# Interface variants of a minibinder against a methyltransferase type 11 domain-containing protein

The starting design is a helical minibinder of 63 residues that sits against its target, a methyltransferase type 11 domain-containing protein from Actinomycetes, mainly through its second helix. All structures and binding outcomes here are computed predictions, and none comes from an experiment.

Target sequence: MISDEEPLGWDTSAAAAAYQDRDMRLAEKLIFPGVLQRLSRCPGPDRLGLDIGCGTGAVAAQLAGTGEWTVQALDPSVDMLDIARTDRPHSRISYRLFDGRALPWLADDSVDAAVCCLVYCTDPDDDRLAALTCEIHRVLRPGAPYLLADLNPAAAGVAFSTLRHGEPGAVYTDGDTVPTVLRLRDGSTMTSVTHYRSLDRYRSFLTEAGLPSPTVDLPTLPADDPSEDAPAETRTAPYMILTTHA

Starting binder sequence: LKEQILKLIEELEEKAREIGDPHLLSKAEFVKEYLQAGGDVMTAYRQWMFFNSKYIAIVAARS

In silico complex, binder last:
Amino acid sequence: MISDEEPLGWDTSAAAAAYQDRDMRLAEKLIFPGVLQRLSRCPGPDRLGLDIGCGTGAVAAQLAGTGEWTVQALDPSVDMLDIARTDRPHSRISYRLFDGRALPWLADDSVDAAVCCLVYCTDPDDDRLAALTCEIHRVLRPGAPYLLADLNPAAAGVAFSTLRHGEPGAVYTDGDTVPTVLRLRDGSTMTSVTHYRSLDRYRSFLTEAGLPSPTVDLPTLPADDPSEDAPAETRTAPYMILTTHA
Amino acid sequence: LKEQILKLIEELEEKAREIGDPHLLSKAEFVKEYLQAGGDVMTAYRQWMFFNSKYIAIVAARS
């Protein structure tokens, strides 16, 4: 008998809908500029990029907007992809469903860059993440960059403008389910979960997939006012950007 | 089995067109493309089951 199990990312209707409306502006300020700067250095015209876990398409839209990238924007949530295609259509973006693990339509050594923002922290399944990381390596051309942006493990428990992953003072280890407070775009909050992994665990996903150990960037917002009233993101990086090359 | 599930998804596309629901149509199209691109057959079937149930609920709500 076939189970009536929910589709990818569909656990409860209200919680899933609220999560899709989370406030991403801090991630957009702290992740996207570093990603775009790194990708602007890729050689050649007509570059093919992957946006893995594209959500509503913000990164894909910025890449396509340069006029230099064709983007395949992938997400396991059909609901997110419908939003992305509706809100951010572009002739250089192809939005596609994938299962979070396999890229069977892409040949070896065919992709000029890959970006994965805020995906690993949402997936409790290390085997799926390892498979995804191996697939990303397989499709990247030799020398092509992989940019992995995710929650900074050292910032667990710190309250930022739009999120706090983990409880202040708690100690987490790899695989822990972490309570995560998120601001929604309407200004309200919700509690969700993320999955804690140390920086060394993130490094091992990459090295076990045959990628070199990454460089690590920890971006913060500039502090116009050095007062104690400045948001925590002016002093502590909410996210990390890991960069490696196939 | 892949061909049978592809036919189910194509039927859902026609149902979405008939009721004038462009979002349901878009969602069925994503699942069809995933299956055609070599996606997992059972994953596509589960997605179809979910969106077909949405279709049934929409039709019931309109009656």

The early part of binder helix 2 meets a charged target helix. Binder H23 and S26 hydrogen-bond to target D82, while binder K27 and E29 form salt bridges with target D79 and R85, respectively. Farther along, binder F30 lies against target V78, L81, R85 and Y95, binder Y34 against target L97, F98 and D99, and binder A37 against target W105. From helix 3, binder F51 reaches target V78.

Each candidate carries one replacement in the binder and is compared with the parent sequence, meaning the best design up to that point.

## The edges near target D79 and W105

The predicted effect of F50Y on binding is positive. The original phenylalanine, on helix 3, has no lasting contact with the target, whereas the tyrosine just grazes target D79. Its added hydroxyl plausibly makes the ring a better neighbor for a carboxylate, although so light a contact supports only a tentative explanation. Y50 is carried forward.

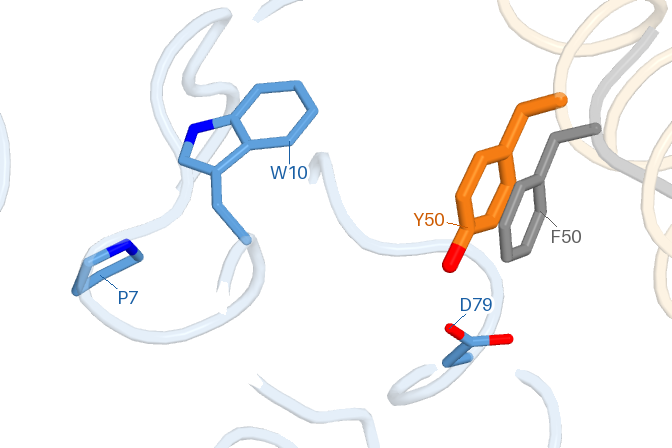
F50Y near target P7, W10 and D79, with the old side chain in gray, the new one in orange and target residues in blue. The close-ups each come from a single predicted structure, whose polar contacts are dashed; the text goes by what most predictions agree on, which may be fewer bonds.

According to the prediction, A37L makes the binder worse at holding the target. The leucine, on helix 2, keeps the alanine's contact with target W105 and adds target R96. Meanwhile, binder E33 trades its salt bridge with target R85 for one with R96, and binder Y34 picks up target D99. The larger side chain may force a rearrangement that costs more than the added contacts return. The parent sequence keeps A37.

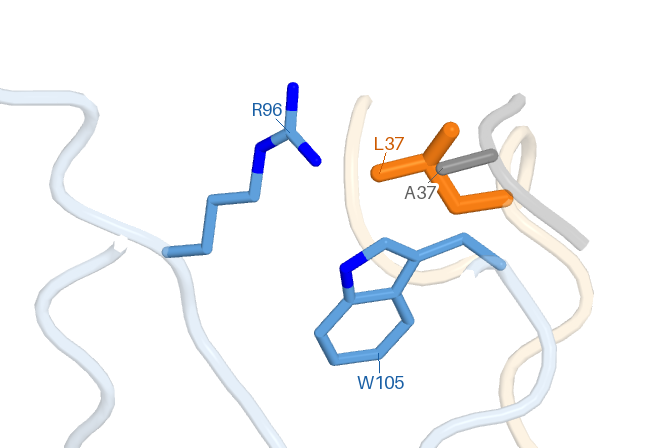
A37L beside target R96 and W105.

## The central patch around target V78, Y95 and L97

The modelled interaction of the V31Y variant loses a great deal of strength against the parent sequence. Binder V31, on helix 2, only brushes target V78 and L97, yet with tyrosine there the binder cannot be placed reliably on the target. A likely reading is that the space suits a small hydrophobic group and cannot take an aromatic ring. V31 stays.

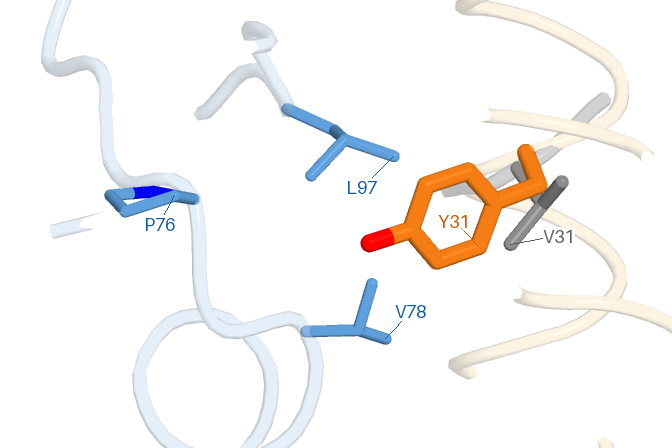
V31Y laid onto the parent's pose, with target P76, V78 and L97.

For binding to the target, F30D is predicted to be very harmful. Binder F30 rests among target V78, L81, R85 and Y95, and the aspartate candidate has no dependable bound arrangement. Aspartate removes the ring and puts a charge where it would probably be shielded from water, a cost that nearby target R85 apparently cannot offset. The replacement is dropped.

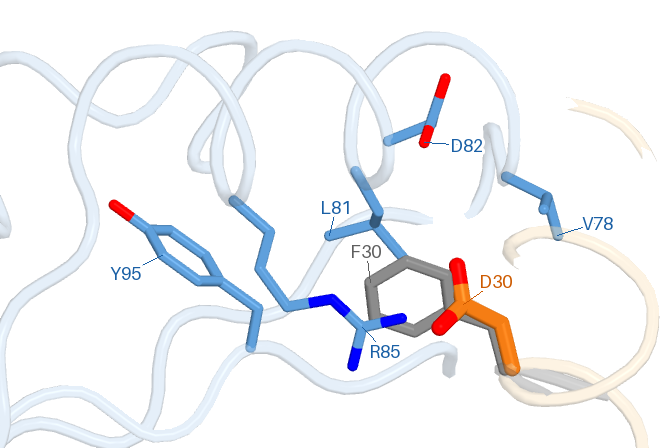
F30D superimposed on the parent's pose, among target V78, L81, D82, R85 and Y95.

The computed effect of Y34R on binding is strongly negative. In the parent sequence this helix 2 tyrosine lies against target L97 and F98, while with arginine the binder's position becomes uncertain. A flexible, charged side chain is presumably a poor substitute for a ring on these hydrophobic residues, even with acidic target D99 close by. Y34 is retained.

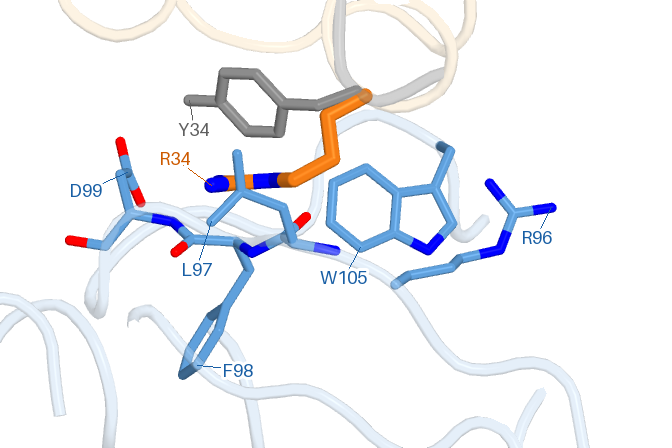
Y34R laid onto the parent's pose, near target R96, L97, F98, D99 and W105.

The prediction is that F30W makes the binder much worse at holding the target. No trustworthy complex emerges to show what becomes of the phenylalanine's contacts with target V78, L81, R85 and Y95. Tryptophan is also aromatic, so the result suggests that size and shape matter here and that its fused rings are too bulky. The parent sequence is unchanged.

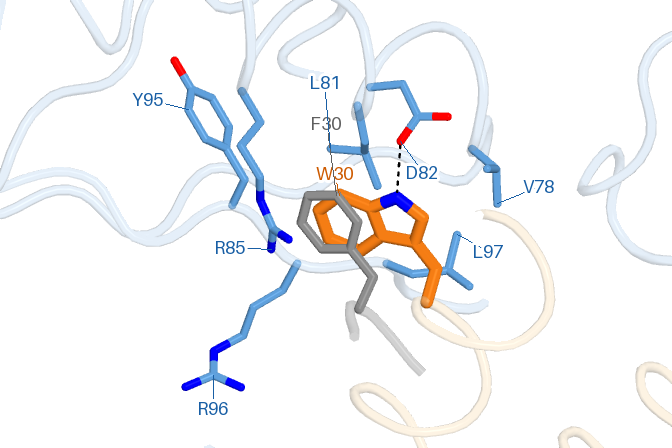
F30W with target V78, L81, D82, R85, Y95, R96 and L97.

The interaction made by the F30N variant is expected to be far weaker than that of the parent sequence. Its binding geometry is unresolved. Asparagine is close to aspartate in size but neutral, so charge alone is unlikely to explain the losses at this position. A short polar group probably cannot cover the surface around target L81 and Y95 as phenylalanine does. The candidate is set aside.

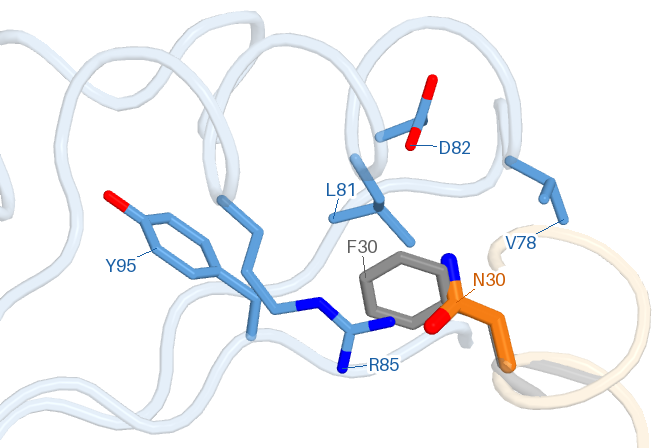
F30N overlaid on the parent's pose, with target V78, L81, D82, R85 and Y95.

For predicted binding, F30Y is also very harmful. The change adds only a hydroxyl to the ring that sits against target L81 and Y95, yet it leaves the binder without a convincing placement. The tip of the ring may have neither room nor a hydrogen-bond partner for that group. Together, the replacements at position 30 point to a closely fitted nonpolar site, and F30 stays.

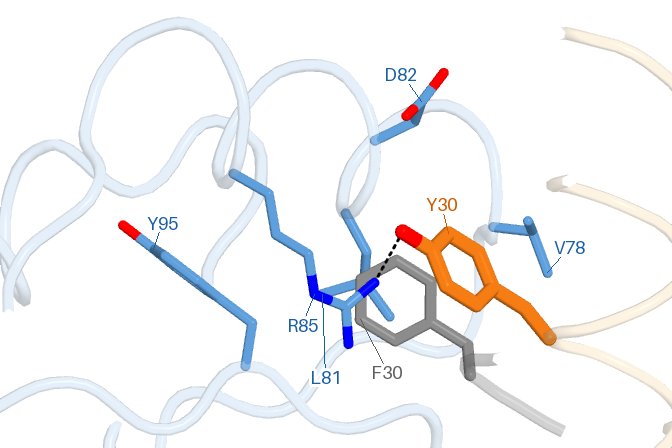
F30Y among target V78, L81, D82, R85 and Y95.

The effect of Q47I on modelled binding is strongly negative. Binder Q47, on helix 3, makes only glancing contact with target P76, V78 and L97, and the isoleucine candidate yields no reliable complex. Such faint contacts do not explain so large a loss, though isoleucine's branching near the backbone might fit poorly where the slimmer glutamine lies. Q47 is kept.

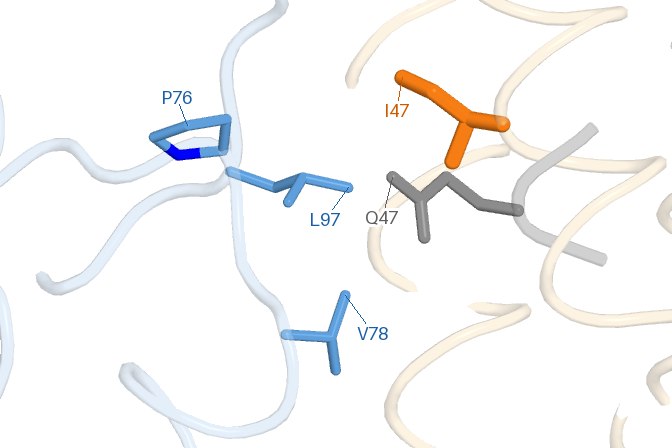
Q47I facing target P76, V78 and L97.

## The salt bridges to target D79 and R85

According to the prediction, K27W leaves the binder much worse at holding the target. Binder K27 runs along target V78, D79 and D82 and pairs its charge with D79. The tryptophan candidate has no well-defined bound position. Losing a positive charge beside these aspartates and adding a large rigid ring could both contribute. The parent sequence keeps K27.

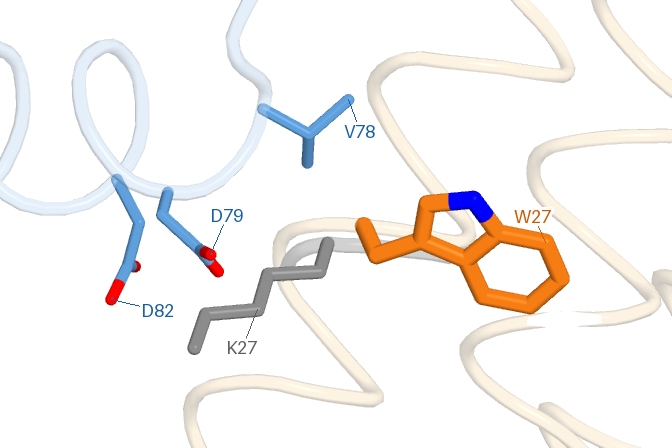
K27W laid onto the parent's pose, beside target V78, D79 and D82.

The computed interaction of the E33Y variant falls far below that of the parent sequence in strength. Binder E33, on helix 2, forms a salt bridge with target R85 in the parent, and the tyrosine candidate cannot be positioned with confidence. Tyrosine cannot supply that charge pairing, which may account for the loss, although its bulk could matter too. E33 remains.

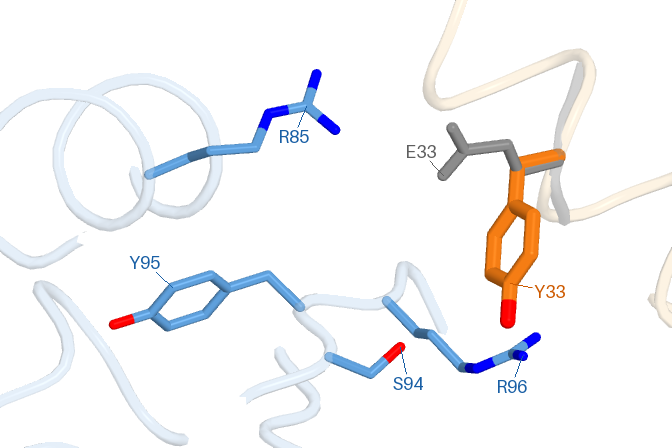
E33Y superimposed on the parent's pose, near target R85, S94, Y95 and R96.

## Helix 3 opposite target D99

For binding to the target, T43F is predicted to be highly beneficial. The threonine hardly reaches target D99, whereas the phenylalanine lies against target L97, F98 and D99. The ring appears to span a gap between helix 3 and the target, extending the hydrophobic contact that binder Y34 makes on the same stretch. F43 joins Y50 in the parent sequence.

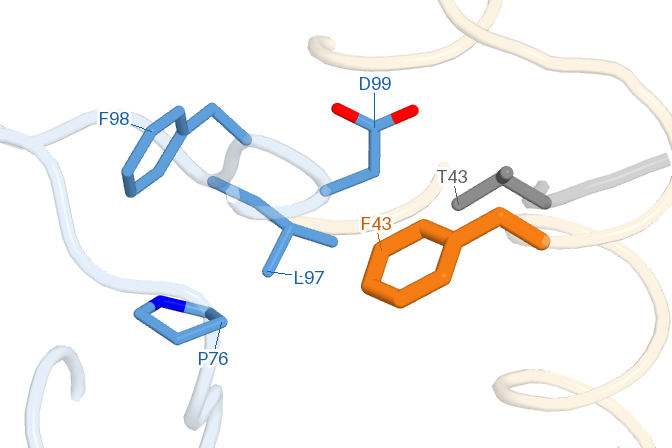
T43F opposite target P76, L97, F98 and D99.

## Helix 1 and the loop outside the contact surface

The predicted effect of I5V on binding is essentially neutral. Position 5 is on helix 1, where neither isoleucine nor valine keeps up any contact with the target. Trimming a methyl group there probably leaves the binding face as it is. The parent sequence retains I5.

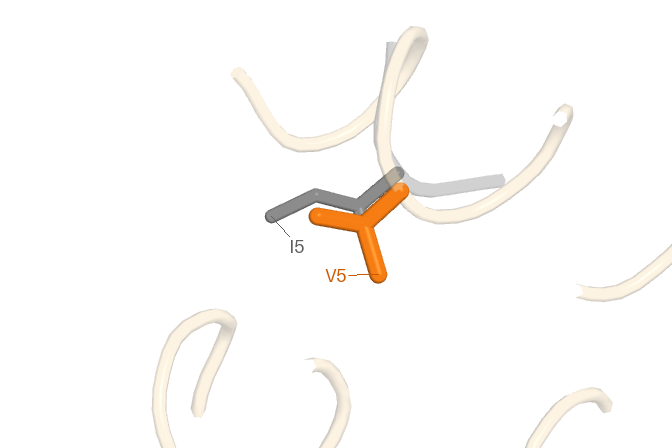
I5V, with no target residue close enough to be drawn.

In the prediction, D21E makes the binder no better or worse at holding the target. This loop residue does not engage the target in either form. Glutamate keeps the negative charge and adds only a little length, which is consistent with the similar outcome. D21 stays.

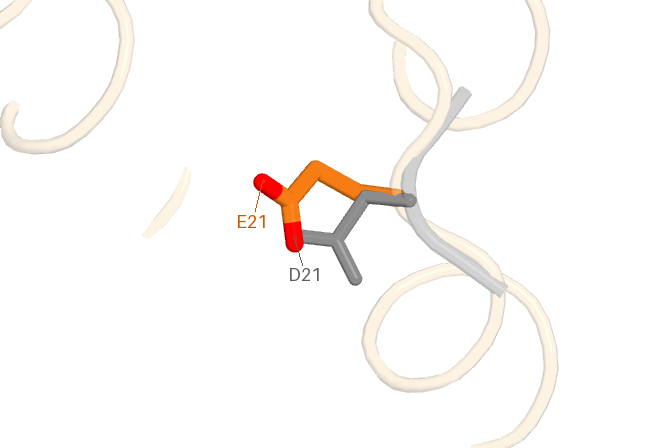
D21E, with no target residue near enough to appear.

## The surface around target L97, F98 and D99

The interaction made by the F43I variant is predicted to lose strength against the parent sequence. Isoleucine keeps the contact with target D99 but gives up L97 and F98, and binder Y34 shifts from target W105 to D99. Hydrophobicity alone therefore seems insufficient. Both threonine and isoleucine lack the reach and flat face of phenylalanine, and F43 is kept.

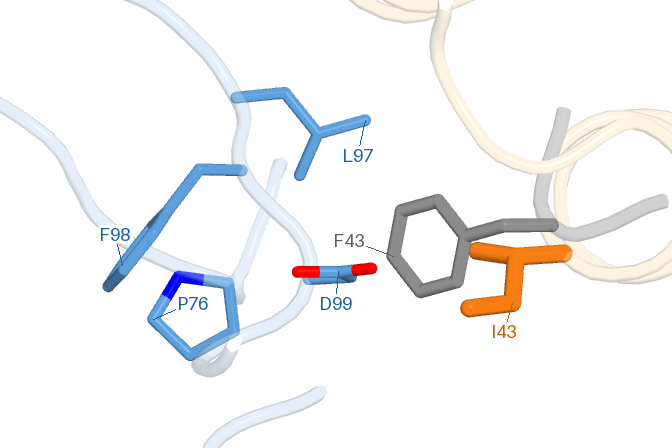
F43I beside target P76, L97, F98 and D99.

For modelled binding, Y34F is of little consequence. Phenylalanine preserves the contacts with target L97 and F98 while exchanging target W105 for D99. Set beside the arginine result, this suggests that the ring does the main work at position 34 and the hydroxyl is dispensable. With no clear gain, the parent sequence keeps Y34.

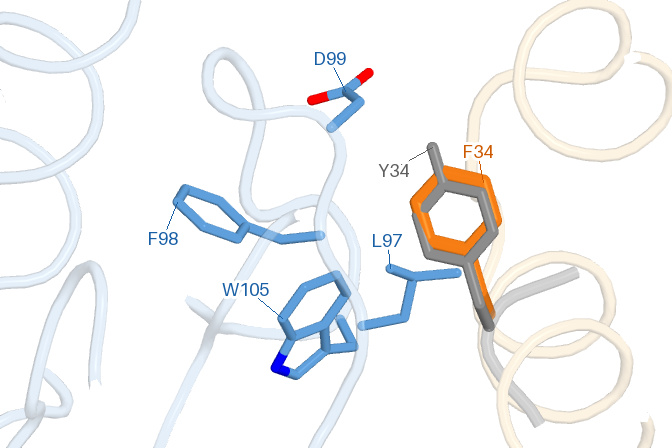
Y34F with target L97, F98, D99 and W105.

## The target helix at V78 and D79

The computed effect of F51L on binding is positive. Phenylalanine at this helix 3 position rests on target V78, and leucine only skims it. Elsewhere, binder Y50 now lies against V78 and hydrogen-bonds to target D79, and binder V31 settles against target L97, although binder F30 loses its contact with V78. The smaller side chain may let its neighbors seat better, so a replacement is worth judging across the whole interface. L51 is carried forward.

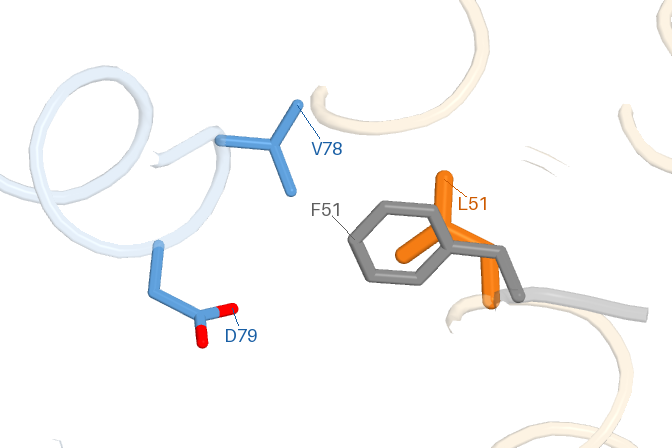
F51L near target V78 and D79.

According to the prediction, K27F weakens the binder's hold on the target. Phenylalanine still touches target V78, D79 and D82, but the salt bridge with D79 is gone. Binder H23 loses its packing against target D82, binder Y50 loses its packing against target V78, and binder D40 comes close to the likewise negative target D99. With the tryptophan result, this suggests that aromatic packing cannot stand in for a flexible positive side chain at this acidic site. K27 stays.

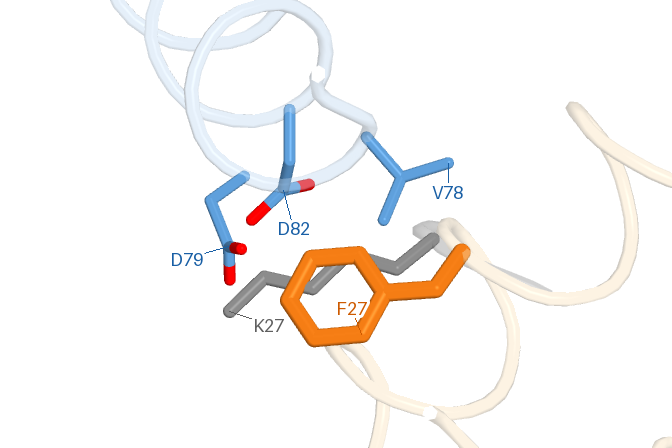
K27F beside target V78, D79 and D82.

## The whole interface

The best design overall combines T43F, F50Y and F51L. Its predicted binding is far better than that of the starting design, and its interface is modelled with confidence.

Final binder sequence: LKEQILKLIEELEEKAREIGDPHLLSKAEFVKEYLQAGGDVMFAYRQWMYLNSKYIAIVAARS

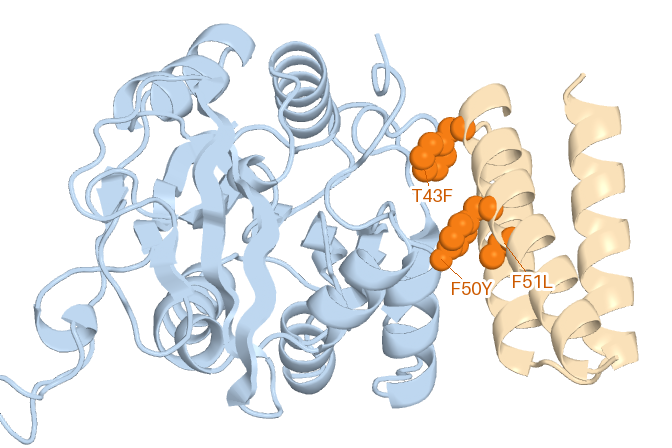
The final complex, with the target in pale blue, the binder in pale orange and the side chains that differ from the start as orange spheres.

The predictions favor a closely fitted hydrophobic center. Binder position 30 calls for phenylalanine against target L81, R85 and Y95. Position 34 needs a ring over target L97 and F98, with tyrosine and phenylalanine about equally suitable. Position 43 does best with phenylalanine, which in the final design reaches target P76, L97, F98 and D99. Around these rings the preference is for more modest side chains, namely binder V31, A37 and L51.

Along the charged target helix, the predictions favor complementary polar groups. Target D79 takes a salt bridge from binder K27 and a hydrogen bond from binder Y50. In the final model, binder K54 also pairs with D79, binder H23 and S26 hydrogen-bond to target D82, and binder S26 and E29 engage target R85, although no candidate tests those positions.

The changes to avoid, on the computed evidence, are polar or larger residues at binder position 30, extra bulk at 31 or 37, arginine at 34, a shorter branched side chain at 43, isoleucine in place of Q47, and aromatic rings in place of the charged K27 or E33. A new ring is favored where it appears to fill an open gap over nonpolar target surface while leaving the existing charge pairs intact.